Engineer: How does a small helical binder hold a surface where tyrosines and a methionine lie among acidic and basic side chains? It has to cover the greasy parts while giving nearby charges suitable partners. The target is a YhcH/YjgK/YiaL family protein from Paenibacillus, and the binder is an 82-residue minibinder.

Target sequence: MIIGNKENWSKERQFVHPVLRKIIDEVLGVDFSKIGNGRYTLQGDDIYYTVMELTARDVQETRAEKHNTYIDIHFLLDGKETIGWAGESAELIVVESSKENDYSLYDSAAGEQFLELTPGMYAVFYPHDVHRPGLMGKDAPAPSRIRKAVVKVNKDLFIGG

Starting binder: MTLREAYEQAMALYDRAIRELKGMPSAEAQRHRRFLQSVRFQVVQQYASIRRGTAAEQAEWAEIFARNAAELRAKFERLRRQ

Predicted structure:
Amino acid sequence: MIIGNKENWSKERQFVHPVLRKIIDEVLGVDFSKIGNGRYTLQGDDIYYTVMELTARDVQETRAEKHNTYIDIHFLLDGKETIGWAGESAELIVVESSKENDYSLYDSAAGEQFLELTPGMYAVFYPHDVHRPGLMGKDAPAPSRIRKAVVKVNKDLFIGG
Amino acid sequence: MTLREAYEQAMALYDRAIRELKGMPSAEAQRHRRFLQSVRFQVVQQYASIRRGTAAEQAEWAEIFARNAAELRAKFERLRRQ
């Protein structure tokens, strides 16, 4: 898991994997005020992103998730978002999974920590990162609206297949 | 077409495509299958959020679901015929 921000990206980019560096360079260069909601292709079936606006939810309204094939990169564009995070472990109880649809879901995550995002921040979740996105930001009034871009990156780009 | 109808039609297409691509030996077909699996999960999460939204938001996303499914169907049909 990586958490960062646009303001420090020029300093951090030298320390990240080249695949992530290229993608984060490109996405931070997008003017999202000119981009509507929907799905956008960056590179065939290997890299795409989705822009959406949503009402942030309470933890009890959500399930944490992980994927085996794609890495997530969450970019907060507007509002305040909390994202839950826990490293995958044997103590986590899967409440629903589908190999056919590449997910595992969790009602609770032992040792779950909560990341507070503001606009310009991003978070990278690898396949072993259990994450709970779309939560209300700290001290945000309900209902709380957020706008975000979620990039999906096929992990095969990192290891050649 | 309502948000629910667009969602259900898109999901039926993704389910069929994922199932049929499973048996196809090409690397391109298996890459597309994994891509559809990723998109399908996002659509489930988007629907869960958007159905709680305004009528205007629901209408917007009904169109997005239908358009995206049609685009992905075209690629699936091409791979299926190889």

Analyst: All structures here are computed, and every effect comes from comparing predicted interfaces, with nothing measured. The binder's second helix lies across target strands carrying Y48, T50 and M52. Its first helix reaches the target's E100 loop, and its third runs past target N37 and R39. The start is our reference until a design comes out ahead of it.

Engineer: What do the binder mutations D15L, R19K and I64M do together?

Analyst: In the first helix, D15 has no consistent partner and R19 only grazes target E100. In the third, I64 rests against target N37 and G38. The design comes out level in the prediction, so the reference stays. L15 and K19 make no lasting contact, while M64 covers the same patch, apparently an adequate substitute for isoleucine.

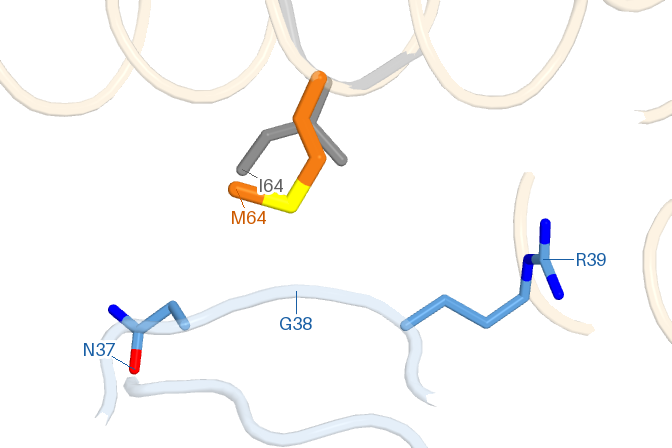
I64M beside target N37, G38 and R39, with the old side chain gray, the new one orange and target residues blue. Each close-up shows one of several predicted models, with close polar atoms joined by dashes; the text goes by what most predictions agree on, which may be fewer bonds.

Engineer: What about R34V, Q45G and K75L?

Analyst: On the second helix, R34 lies against target T69 and forms a salt bridge with D156, while Q45 brushes target E65. On the third, K75 pairs with target D45. This design falls far behind in the prediction and has no reliable placement, so its contacts cannot be read. Removing salt bridges and putting flexible glycine into a helix could each hurt, but their effects are not separated.

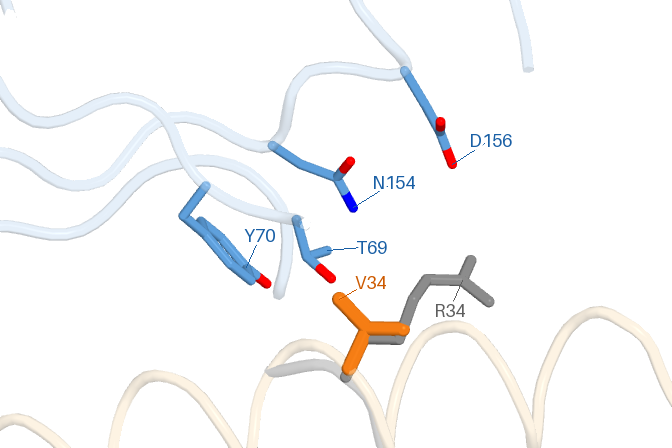
R34V, with the variant overlaid on the reference pose, near target T69, Y70, N154 and D156.

Engineer: And K22R alone?

Analyst: K22, in the first helix, forms a salt bridge with target E100. The prediction is essentially unchanged, and the mutation is not kept. Arginine preserves the bridge and also leans on E100, so either positive side chain seems to serve.

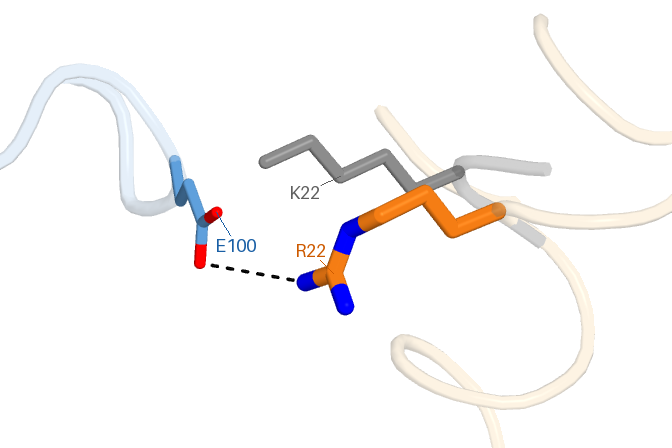
K22R beside target E100.

Engineer: How do Q37H, L72N and K75Y fare?

Analyst: Q37, on the second helix, sits against target E100 and N101 and hydrogen-bonds to the E100 backbone. On the third, L72 contacts target R39 and K75 pairs with target D45. The design comes out behind in the prediction. H37 retains glutamine's contacts, but N72 and Y75 hardly reach their partners. Binder E71 also loses its bridge to target R39, although binder V39 gains contact with that arginine. The lost charge pairs are a plausible cause.

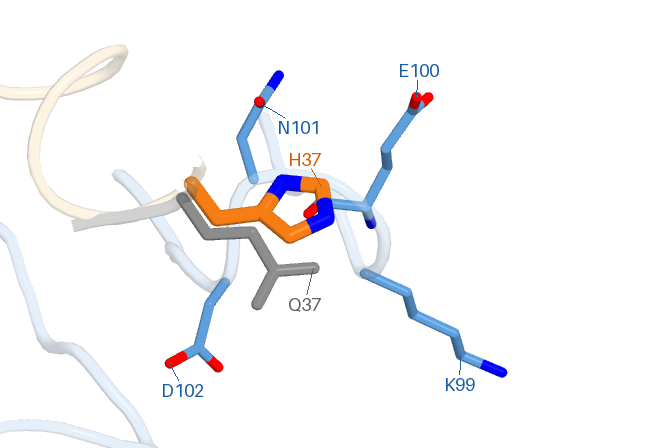
Q37H beside target K99, E100, N101 and D102.

Engineer: What do F35Q, F41I and I64V do?

Analyst: On the second helix, F35 covers target D45 and Y48, and F41 nestles among target E65, H67, Y103 and L105. On the third, I64 meets target N37 and G38. The prediction puts this design far behind, with no dependable binding geometry. Losing both aromatic rings while shortening residue 64 may remove too much packing, but the blame cannot be divided here.

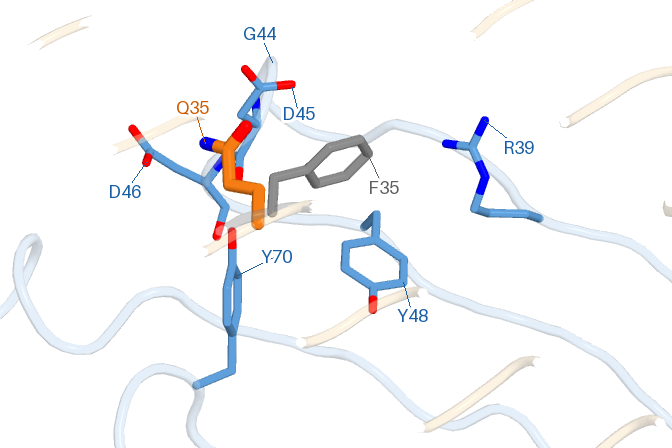
F35Q, with the variant overlaid on the reference pose, near target R39, D45, Y48 and Y70.

Engineer: And S38M?

Analyst: S38, in the middle of the second helix, hydrogen-bonds to target Y48 and fits against Y48 and Y70. The design comes out far behind, so the start remains the reference. The binder adopts a different pose, with M38 against target T50 and M52. Methionine lacks serine's hydroxyl and is probably too large for the space beside the tyrosines.

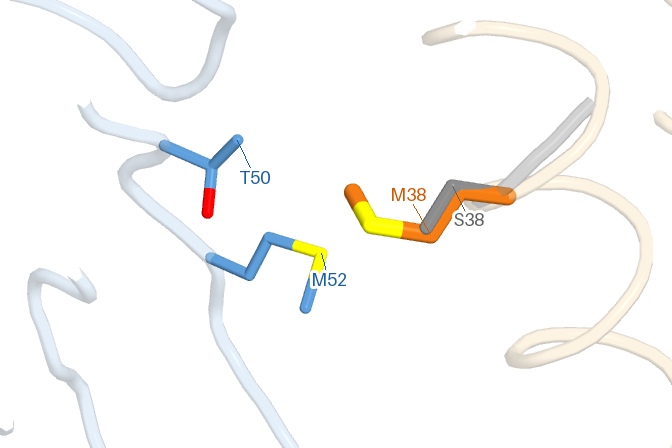
S38M, with the old binder overlaid on the new pose, near target T50 and M52.

Engineer: What happens with K22R, Q37H and S49N?

Analyst: K22 and Q37 hold the target's E100 loop, while S49, farther along the second helix, only skims target M52, L54 and T55. This combination comes out ahead in the prediction and becomes the reference. R22 keeps the salt bridge, and H37 adds a hydrogen bond to target N101. N49 settles against target M52 and L54 and hydrogen-bonds to the T55 backbone. The added polar contacts probably help, though no single mutation can take the credit.

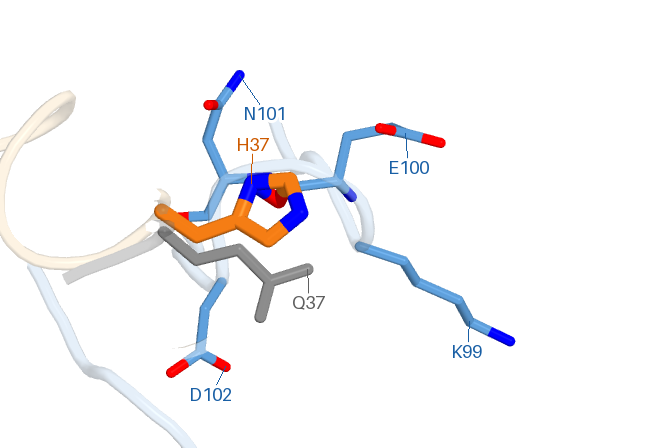
Q37H with target residues K99 through D102.

Engineer: What does I64V do by itself?

Analyst: I64 lies over target N37 and G38. Valine comes out behind in the prediction and is dropped. It scarcely reaches either residue. Since methionine keeps those contacts in a level design, this position seems to need enough length to span the gap.

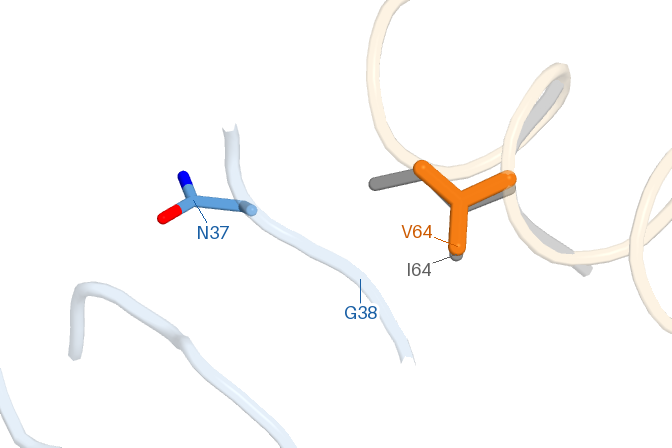
I64V beside target N37 and G38.

Engineer: What about E71W?

Analyst: E71, on the third helix, forms a salt bridge with target R39. The design lands far behind the reference. Tryptophan makes only glancing contact with R39, and binder Q46, N49 and I50 all lose their hold on target M52. Beyond removing a charge pair, the bulky ring may disturb how the binder sits.

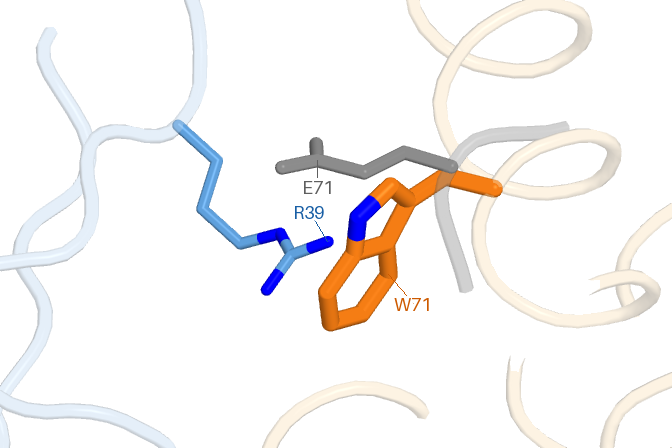
E71W beside target R39.

Engineer: How do H32T, Q42Y and Q46M compare?

Analyst: All are on the second helix. H32 touches and hydrogen-bonds to target D45, Q42 hydrogen-bonds to target T50 and lies against K152, and Q46 contacts target M52. In the prediction, the design comes out far behind. T32 keeps its hydrogen bond, Y42 touches T50 without one, and M46 meets target M52 and L54. Binder N49 and I50 lose M52, although E60 gains packing against target N37. Crowding or the lost bond at position 42 could contribute, but neither is isolated.

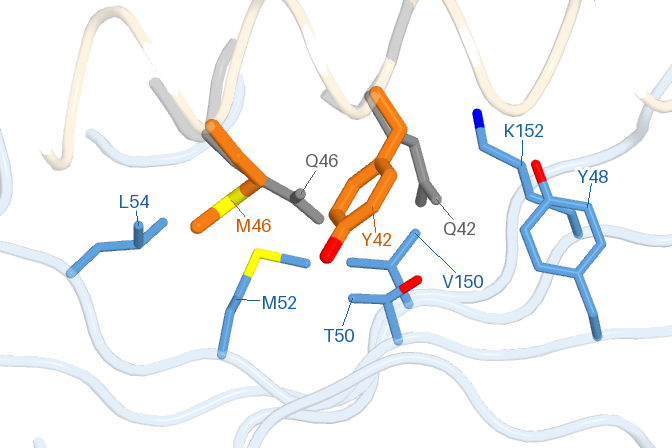
Q42Y and Q46M among target Y48, T50, M52, L54, V150 and K152.

Engineer: And R34L?

Analyst: In this reference, R34 rests on target T69 without the earlier bridge to D156. The result is level, so arginine stays. Leucine also contacts T69, and binder Q42 picks up target Y48. A positive charge seems unnecessary here, suggesting that the earlier R34V design suffers from its other mutations or from valine's poorer fit in a helix.

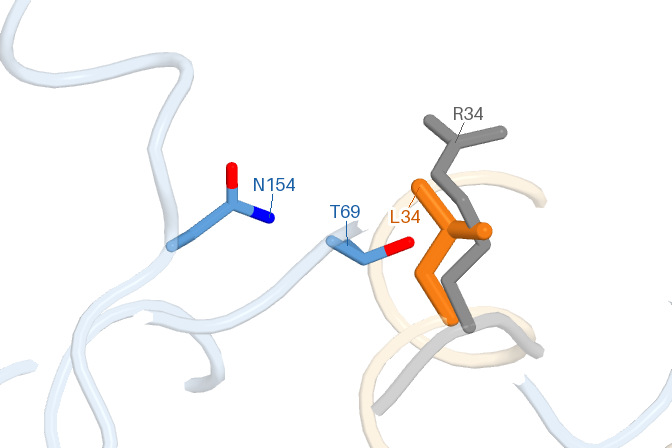
R34L beside target T69 and N154.

Engineer: What does L72D do?

Analyst: L72 lies against target R39. The design comes out ahead in the prediction and is the new reference. D72 forms a salt bridge with R39, while binder E71 gives its bridge up. Binder N68 gains contact with R39 and binder E60 with target N37, though N49 loses target M52. Aspartate likely suits the arginine's charged end better than leucine does.

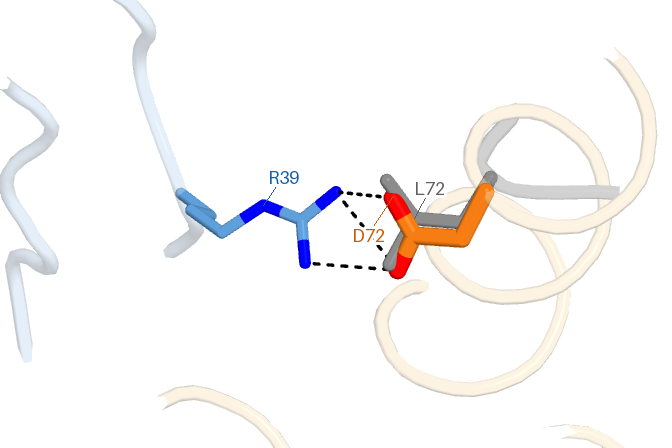
L72D beside target R39.

Engineer: And F35D?

Analyst: F35 covers target D45 and Y48. This one comes out far behind. D35 loses Y48 and places its negative charge next to D45, while binder Q46 and E60 lose packing against target M52 and N37, respectively. Repulsion and lost aromatic contact are the likely causes, the latter consistent with the earlier design containing F35Q.

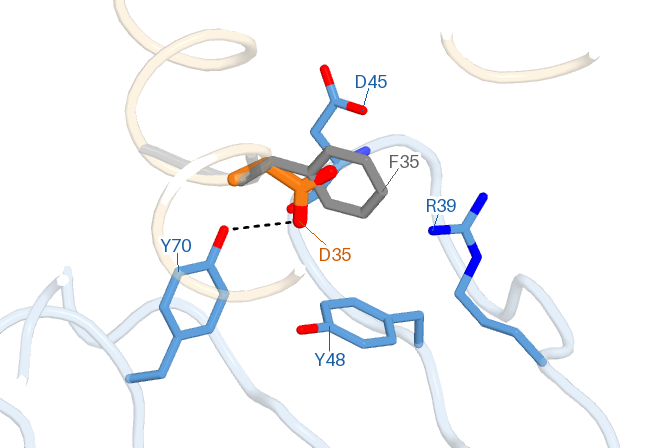
F35D among target R39, D45, Y48 and Y70.

Engineer: How about A48E?

Analyst: A48, on the second helix, has no regular target partner. The prediction shows about the same standing, and alanine stays. Glutamate finds no partner either, which probably explains the tolerance, even though binder Q46 loses contact with target M52.

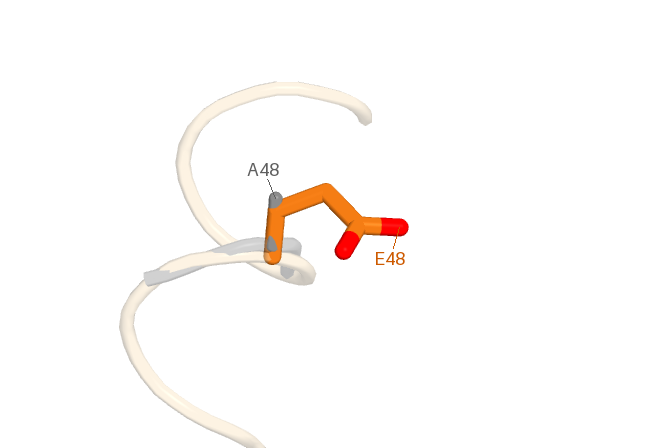
A48E, with no target residue close enough to draw.

Engineer: What happens with F41D?

Analyst: F41 sits among target E65, H67, Y103 and L105. The design comes out level, leaving the reference unchanged. Aspartate retains only Y103, and the contacts do not explain why that costs so little. The result does caution against blaming F41I for the earlier combined design.

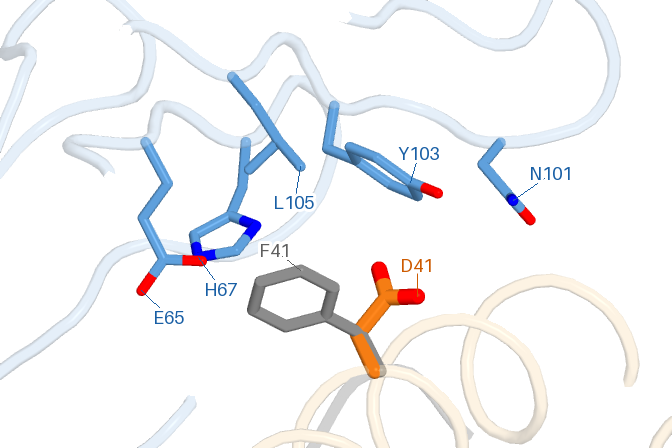
F41D among target E65, H67, N101, Y103 and L105.

Engineer: And Y14D?

Analyst: Y14, on the first helix, just brushes target R39. The design is neither ahead nor behind to any clear degree, so tyrosine stays. D14 has no stable contact. Binder Q42 moves its hydrogen bond from target T50 to Y48, K75 gains packing against target D45, and H37 loses its bond to the target N101 backbone. Position 14 appears peripheral.

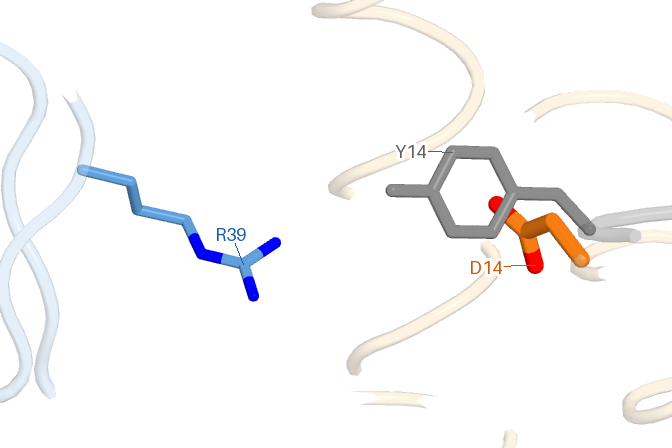
Y14D near target R39.

Engineer: Which design is best overall?

Analyst: The one carrying K22R, Q37H, S49N and L72D. It comes out far ahead of the start, with a confidently predicted interface.

Final binder: MTLREAYEQAMALYDRAIRELRGMPSAEAQRHRRFLHSVRFQVVQQYANIRRGTAAEQAEWAEIFARNAAEDRAKFERLRRQ

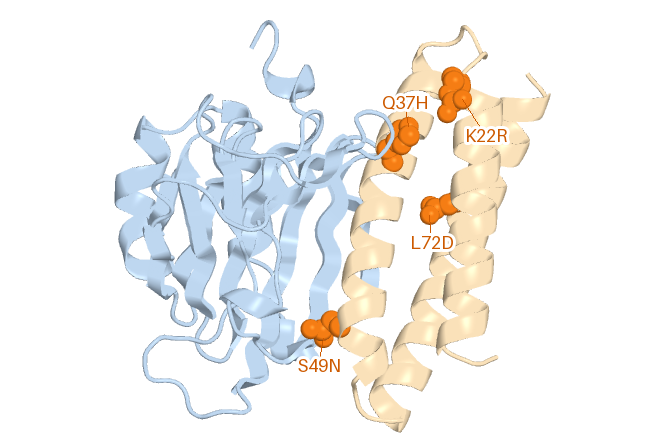
The final complex, with the target pale blue, the binder pale orange and side chains that differ from the start as orange spheres.

Engineer: What does this target want from a binder?

Analyst: At the centre, the predictions favor aromatic F35 and small, hydrogen-bonding S38 against target Y48, with polar Q42 nearby. They favor R22 and H37 at the target's E100 loop together with N49 near target L54, as a set. On the third helix, they favor a nonpolar residue longer than valine at 64 and an acid at 72 facing target R39. K75 pairs with target D45, though its contribution is never isolated. Binder positions 14, 34, 41 and 48 tolerate the single mutations tried, and F41 suggests that extensive contact does not always mean importance. The predictions argue against bulk at 38 or 71, shortening 64, and a negative charge at 35 beside target D45.